Substitutions in a minibinder against UPF0251 protein SAMN02745165_02399

The target was the bacterial UPF0251 protein SAMN02745165_02399.

Target sequence: MSPRPKKLRNCCPSRQPEDLVFKPAGTPMSKLEILSLAVDELEAISLCDGEGLTQQEAGEKMGISRGTVQRLVTNGRRKIVEAILQGKALEIHIPETDADEEPGC

Starting minibinder sequence: SLRRRVEHRVFEAVDKEGNDIYLLAILFFEEDDNGRRRLLRLMVFYIRRDAKTGEITMAPIMDYRPDEQQ

Backbone model:
């Protein structure tokens, strides 16, 4: 008896219920532009702007170059500032690396 | 002449466990006589309210000063 199906989930692009979406209060999502913020952009900003690390120190913690940190911070800051000033939703994609080994998607 | 203005914005989310998440943004502007604004500083705080216990935690996640970002 084998009730567990093989990997038959839709091969549709992942809808990722673990994504976090920040939106202005009181505005329906259907009326909002959405900006996508990468997790590494958020991490770089948190280390540099939140914890006060230099870009060199943040790069050492993240395992990337200082130049890459600068790019992440610059891009991420621009997105966050735009979302806050223009009232856009900010979506953060949180990757799920372990569960995607199964074939079929 | 230049005047300082302070504003705030609140953004909301719910995480996958049902907890309430808020971003509190505090914006510092410099405004000239023509009403033109320049952003001096943006602070963002992450606020989480645990759905089961009601516990609230808060942490800074961004403190951005466009003129001092070196």
């Amino acid at each position: 008896m084998s009730p567990r199906p093989k990997k038959l989930r839709n091969c549709c692009p992942s809808r990722q219920p673990e994504d976090l979406v920040f939106k202005p209060a009181g505005t329906p999502m259907s009326k909002l532009e959405i900006l996508s913020l990468a997790v590494d952009e958020l991490e770089a900003i948190s280390l540099c702007d939140g914890e006060g690390l230099t870009q060199q120190e943040a790069g050492e913690k993240m395992g990337i170059s200082r130049g890459t940190v600068q790019r992440l911070v610059t891009n991420g800051r621009r997105k966050i500032v735009e979302a806050i000033l223009q009232g856009k939703a900010l979506e953060i994609h949180i990757p799920e690396t372990d569960a995607d080994e199964e074939p079929g998607c | 002449s230049l005047r300082r203005r302070v504003e705030h914005r609140v953004f909301e989310a719910v995480d996958k466990e049902g907890n309430d998440i808020y971003l509190l943004a505090i914006l510092f502007f410099e405004e000239d006589d023509n009403g033109r604004r320049r952003l001096l500083r943006l602070m963002v705080f992450y606020i989480r309210r645990d759905a089961k216990t009601g516990e609230i935690t808060m942490a800074p996640i961004m403190d951005y000063r466009p003129d001092e970002q070196q």

All structures and binding outcomes described here were computed, not measured.

The first candidate had leucine in place of the binder's Tyr46 and arginine in place of its Ala59, and was predicted to bind far better than the start. Ala59, on the fourth strand, had made no consistent contact, whereas the longer arginine formed a hydrogen bond with target Ser46. Neither residue at binder position 46 engaged the target steadily, and binder Met62 lost contact with target Asp49. The gain could not be assigned to either substitution alone, and both were carried forward in the current lead.

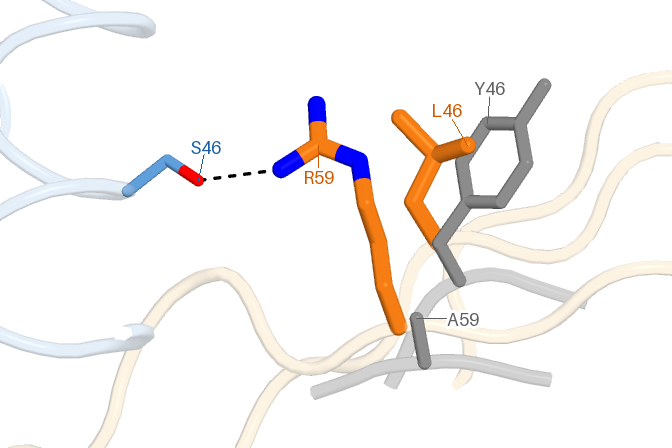
Leucine in place of Tyr46 and arginine in place of Ala59, with old side chains in gray, new ones in orange and target Ser46 in blue. In every panel, a dashed line is a polar contact in that particular model; only those that persist from model to model count as bonds in the text.

Asparagine in place of Glu12, together with glutamate in place of Tyr22, came out far behind the current lead in the prediction. Binder Glu12 had held target Lys23 through both a backbone hydrogen bond and a salt bridge, and had rested against target Ala25. Binder Tyr22 had only grazed target Phe22. The new binder could not be placed reliably, so losing the salt bridge was only one possible cause.

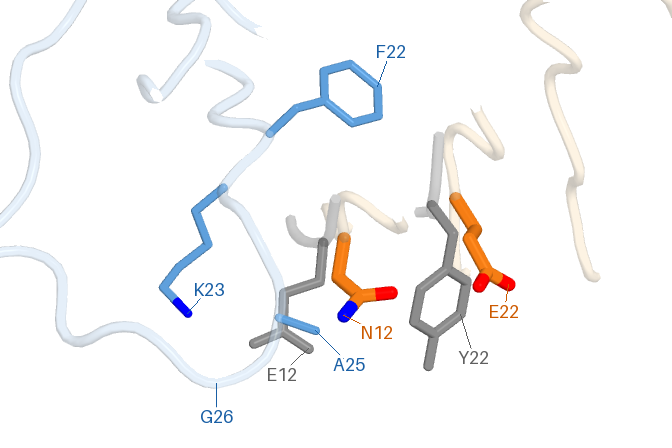
Asparagine in place of Glu12 and glutamate in place of Tyr22, with target Phe22, Lys23, Ala25 and Gly26.

With phenylalanine in place of Ile61, predicted affinity was higher. The isoleucine, on the binder's fourth strand, had only skimmed a helical patch of the target made of Leu42, Ile45, Ser46, Asp49 and Gly50. The phenylalanine settled against target Leu42, Ile45 and Ile80, suggesting that its larger ring reached hydrophobic surface that isoleucine could not cover. This candidate became the current lead.

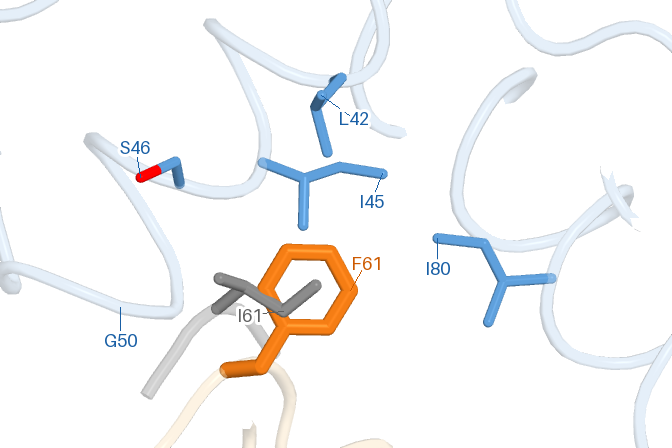
Phenylalanine in place of Ile61, with target Leu42, Ile45, Ser46, Gly50 and Ile80.

Methionine in place of Glu12 was predicted to be very harmful. It kept the backbone hydrogen bond to target Lys23 but lost the salt bridge and the contact with target Ala25. The backbone hydrogen bond between binder Val10 and target Ala25 also disappeared. The negative charge probably helped hold the binder's first strand against this stretch of the target, which a neutral side chain of similar length could not do.

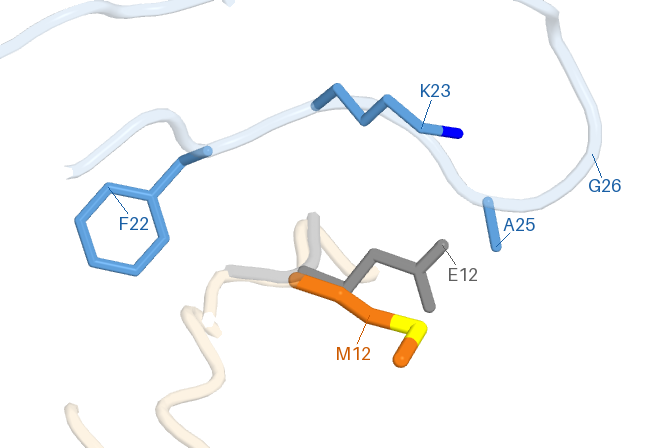
Methionine in place of Glu12, with target Phe22, Lys23, Ala25 and Gly26.

Asparagine in place of Asp15 left predicted affinity about the same. The aspartate had brushed target Leu20, and the asparagine made similarly faint contact with target Asp19. Binder Val14 gained a backbone hydrogen bond to target Val21 and contacts with target Val21 and Lys23, but these brought no evident benefit, and the substitution was not kept.

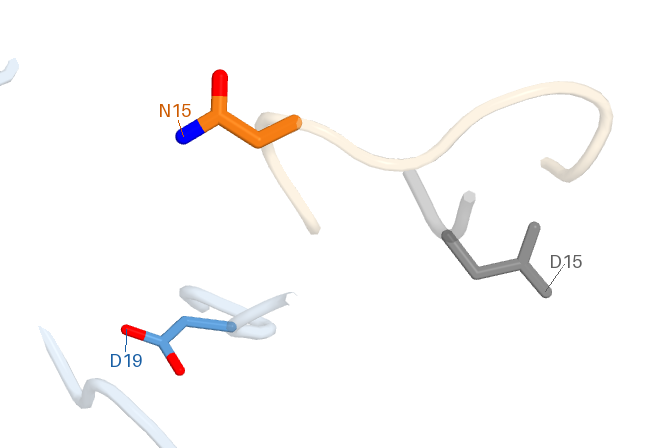
Asparagine in place of Asp15, with target Asp19 and the old binder laid onto the new pose.

A candidate with isoleucine in place of Leu23 was predicted to bind far worse. Both side chains lay against target Phe22 from the binder's second strand, so the contacts did not explain the drop. Isoleucine branches closer to the backbone and may have fitted the aromatic ring less well.

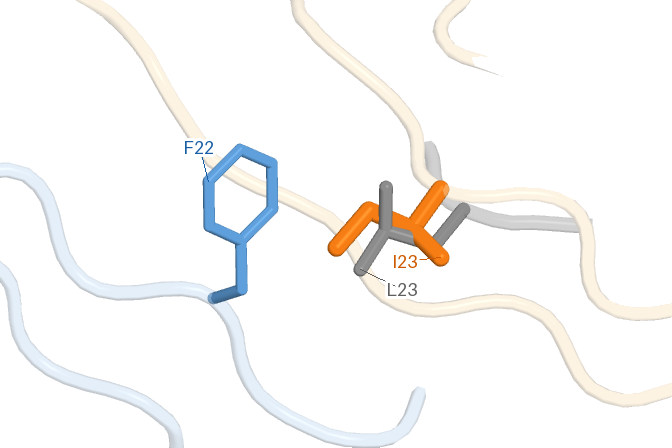
Isoleucine in place of Leu23, with target Phe22.

Pairing isoleucine in place of Tyr22 with tyrosine in place of Val44 gave much lower predicted affinity. Binder Tyr22 had been in marginal contact with target Phe22, as had binder Val44 with target Ile84. No dependable model of the new complex emerged. A bulky tyrosine might have crowded target Ile84, but removing binder Tyr22 could also have been responsible.

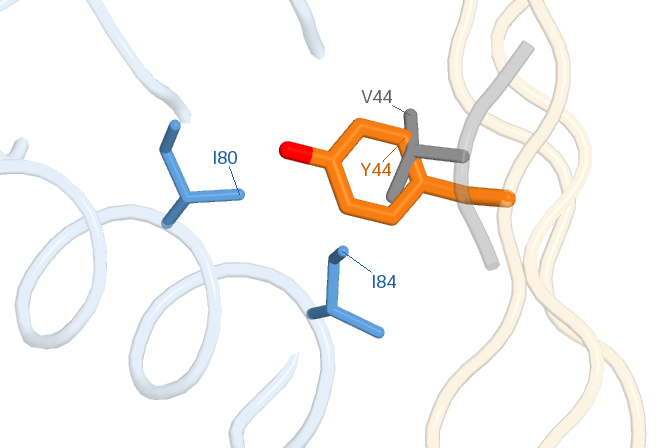
Tyrosine in place of Val44, with target Ile80 and Ile84.

Lysines in place of both Phe11 and Glu12 came out far behind in the prediction. Binder Phe11 had spanned the target's strand at Phe22, Lys23 and Pro24 and its helix at Ala83 and Ile84, while binder Glu12 had paired with target Lys23. The candidate's position on the target was uncertain. It plausibly suffered both from a charge in a hydrophobic site and from repulsion by target Lys23, though the effects were not separated.

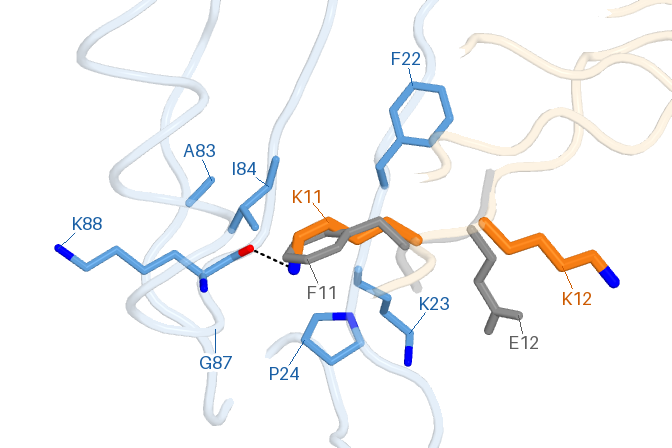
Lysines in place of Phe11 and Glu12, with target Phe22, Lys23, Pro24, Ala83, Ile84, Gly87 and Lys88.

Glutamine in place of Arg9 was predicted to be harmful. From the binder's first strand, arginine had donated hydrogen bonds to the backbone of target Ile84 and Leu85, whereas glutamine merely leaned on Ile84. These target residues end a helix, where exposed carbonyl oxygens would suit a long, positively charged donor.

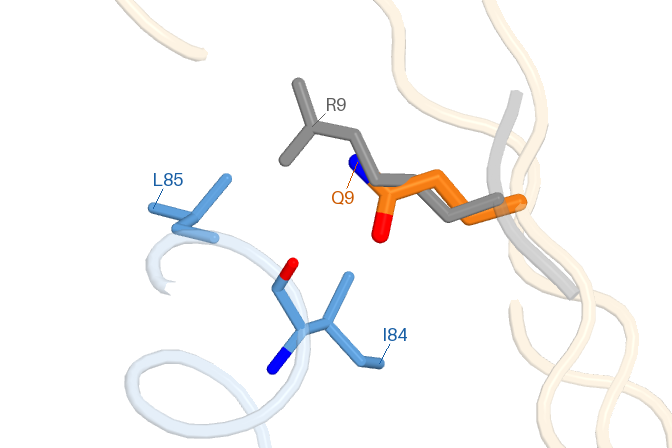
Glutamine in place of Arg9, with target Ile84 and Leu85.

Predicted affinity was much lower with phenylalanine in place of Leu27. The leucine, on the binder's second strand, had sat against target Ile84, and the variant yielded no trustworthy bound arrangement. There may have been too little room for a rigid ring beside the target helix.

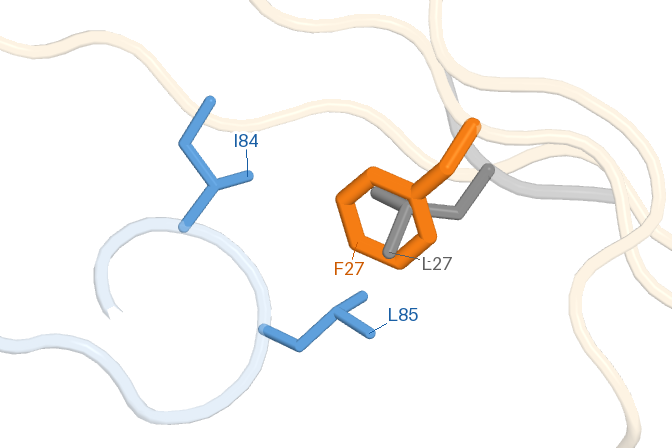
Phenylalanine in place of Leu27, with target Ile84 and Leu85.

With isoleucine in place of the binder's Ala25, the design was predicted to bind worse. Either residue contacted target Ile84 from the second strand, but binder Arg9 lost its hydrogen bonds to the backbone of target Ile84 and Leu85. The extra bulk probably held the helix end away from the arginine.

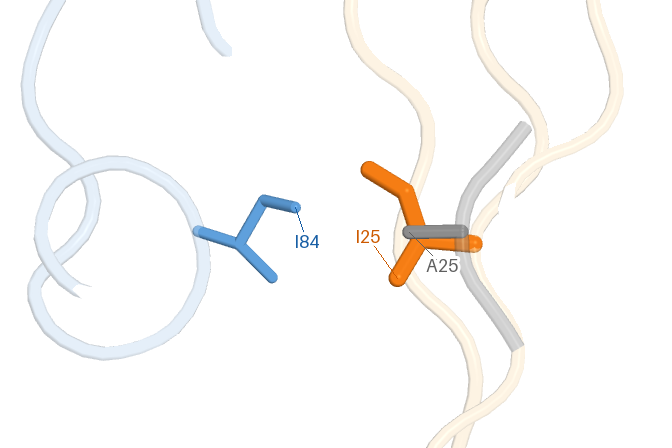
Isoleucine in place of binder Ala25, with target Ile84.

Isoleucine in place of Phe11 was predicted to be very harmful. The ring had contacted target Phe22, Lys23, Pro24, Ala83 and Ile84, and without it the complex could not be modelled with confidence. Hydrophobicity alone appeared insufficient, perhaps because a shorter, branched side chain could not bridge the target's strand and helix.

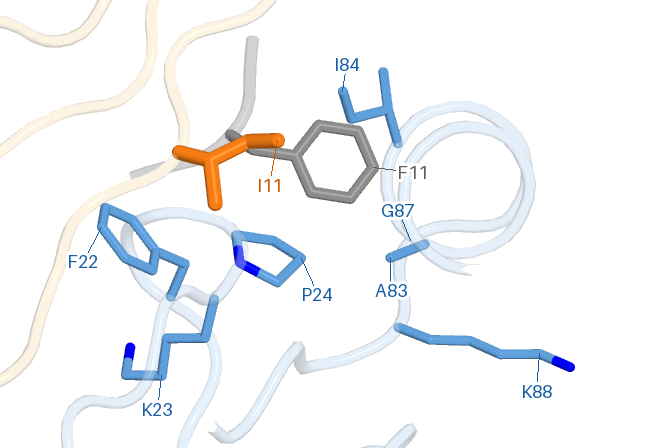
Isoleucine in place of Phe11, with target Phe22, Lys23, Pro24, Ala83, Ile84, Gly87 and Lys88.

Alanine in place of Val10, combined with lysine in place of Leu39, fell far behind the current lead in the prediction. Binder position 10 kept its backbone hydrogen bond to target Ala25, while position 39 lost its light contact with target Val81 and Leu85. Binder Leu27 and Met62 parted from target Ile84 and Arg77, respectively, as binder Leu40 met target Leu85 and binder Pro66 met target Val81. This suggested a shift along the target helix, which could have come from alanine's weaker preference for strands, the new charge, or both.

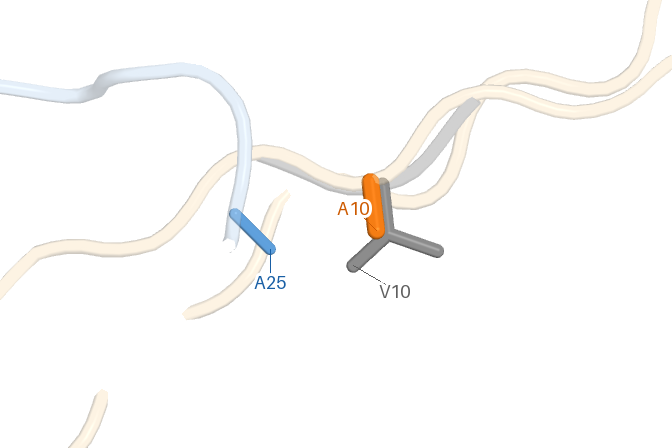
Alanine in place of Val10, with target Ala25.

Phenylalanine in place of Met62 lowered predicted affinity. From the binder's fourth strand, methionine had reached Ile45 and Asp49 on one target helix and Arg77 and Ile80 on another. The ring touched only the latter helix, at Arg77, Ile80 and Val81. A flexible chain seemed better suited to the space between the two.

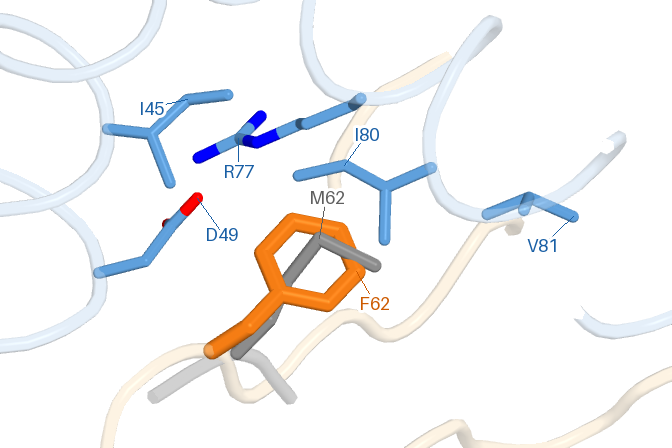
Phenylalanine in place of Met62, with target Ile45, Asp49, Arg77, Ile80 and Val81.

Leucine in place of Ile21 came out ahead in the prediction. On the binder's second strand, isoleucine had contacted target Phe22 alone, while leucine also reached target Leu20. Binder Leu27 gained contact with target Leu85 as well. Branching farther from the backbone probably let the side chain cover more of the target strand's hydrophobic face. This candidate became the current lead.

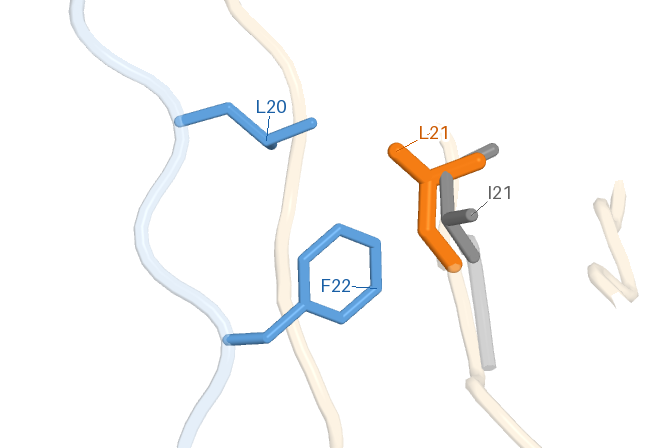
Leucine in place of Ile21, with target Leu20 and Phe22.

A candidate carrying asparagine in place of Leu39 was predicted to bind worse. The leucine, on the binder's third strand, had lightly touched target Val81 and Leu85, and asparagine only brushed the latter. Binder Leu27 lost contact with target Ile84, as it had in the candidate containing Lys39. Despite its slight direct contact, Leu39 may therefore have supported the neighboring hydrophobic packing.

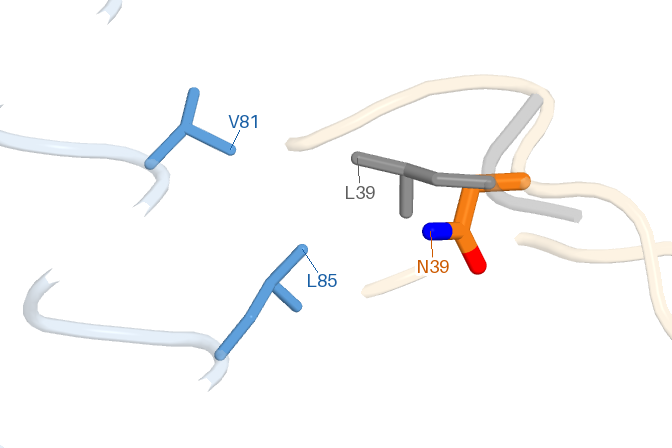
Asparagine in place of Leu39, with target Val81 and Leu85.

Phenylalanine in place of Met62, now tried on the lead containing Leu21, was again predicted to be harmful. This time the ring contacted target Ile45 along with Arg77, Ile80 and Val81, but it still lacked methionine's contact with target Asp49, and binder Lys16 parted from target Glu18. Reaching both helices was apparently not enough, which pointed to side-chain shape or flexibility.

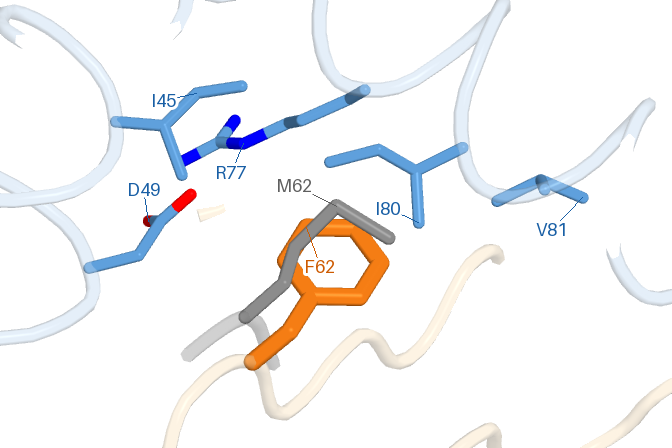
Phenylalanine in place of Met62, with target Ile45, Asp49, Arg77, Ile80 and Val81.

The best design overall carried leucine in place of Ile21, leucine in place of Tyr46, arginine in place of Ala59 and phenylalanine in place of Ile61. It was predicted to bind far better than the start, with a confidently modelled interface. In that model binder Leu46 lay against target Phe22, while the hydrogen bond from binder Arg59 to target Ser46 was no longer seen, leaving their separate contributions unresolved.

Its sequence: SLRRRVEHRVFEAVDKEGNDLYLLAILFFEEDDNGRRRLLRLMVFLIRRDAKTGEITMRPFMDYRPDEQQ

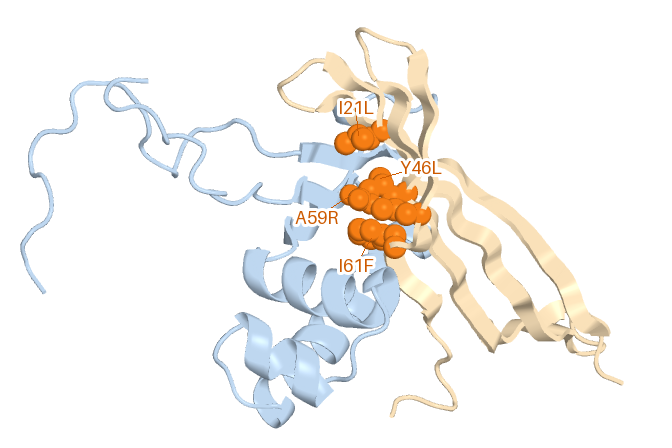
The whole final complex, with the target in pale blue, the binder in pale orange and side chains that differ from the start as orange spheres.

Taken together, the predictions favored a binder whose first strand paired with the target backbone at Lys23 and Ala25. That strand did best with an aromatic ring at position 11, a negative charge at 12 for target Lys23, and arginine at 9 for the end of the target helix. Binder leucines at 21, 23 and 46 covered target Phe22, while a small Ala25 and an aliphatic Leu27 on the binder accommodated target Ile84, apparently supported by binder Leu39. On the fourth strand, phenylalanine at 61 and flexible methionine at 62 suited the helical surface around target Leu42, Ile45 and Ile80. The predictions disfavored removing the charges at binder positions 9 and 12, adding bulk at 25 or 27, and placing isoleucine at 11, 21 or 23, a polar residue at 39 or phenylalanine at 62.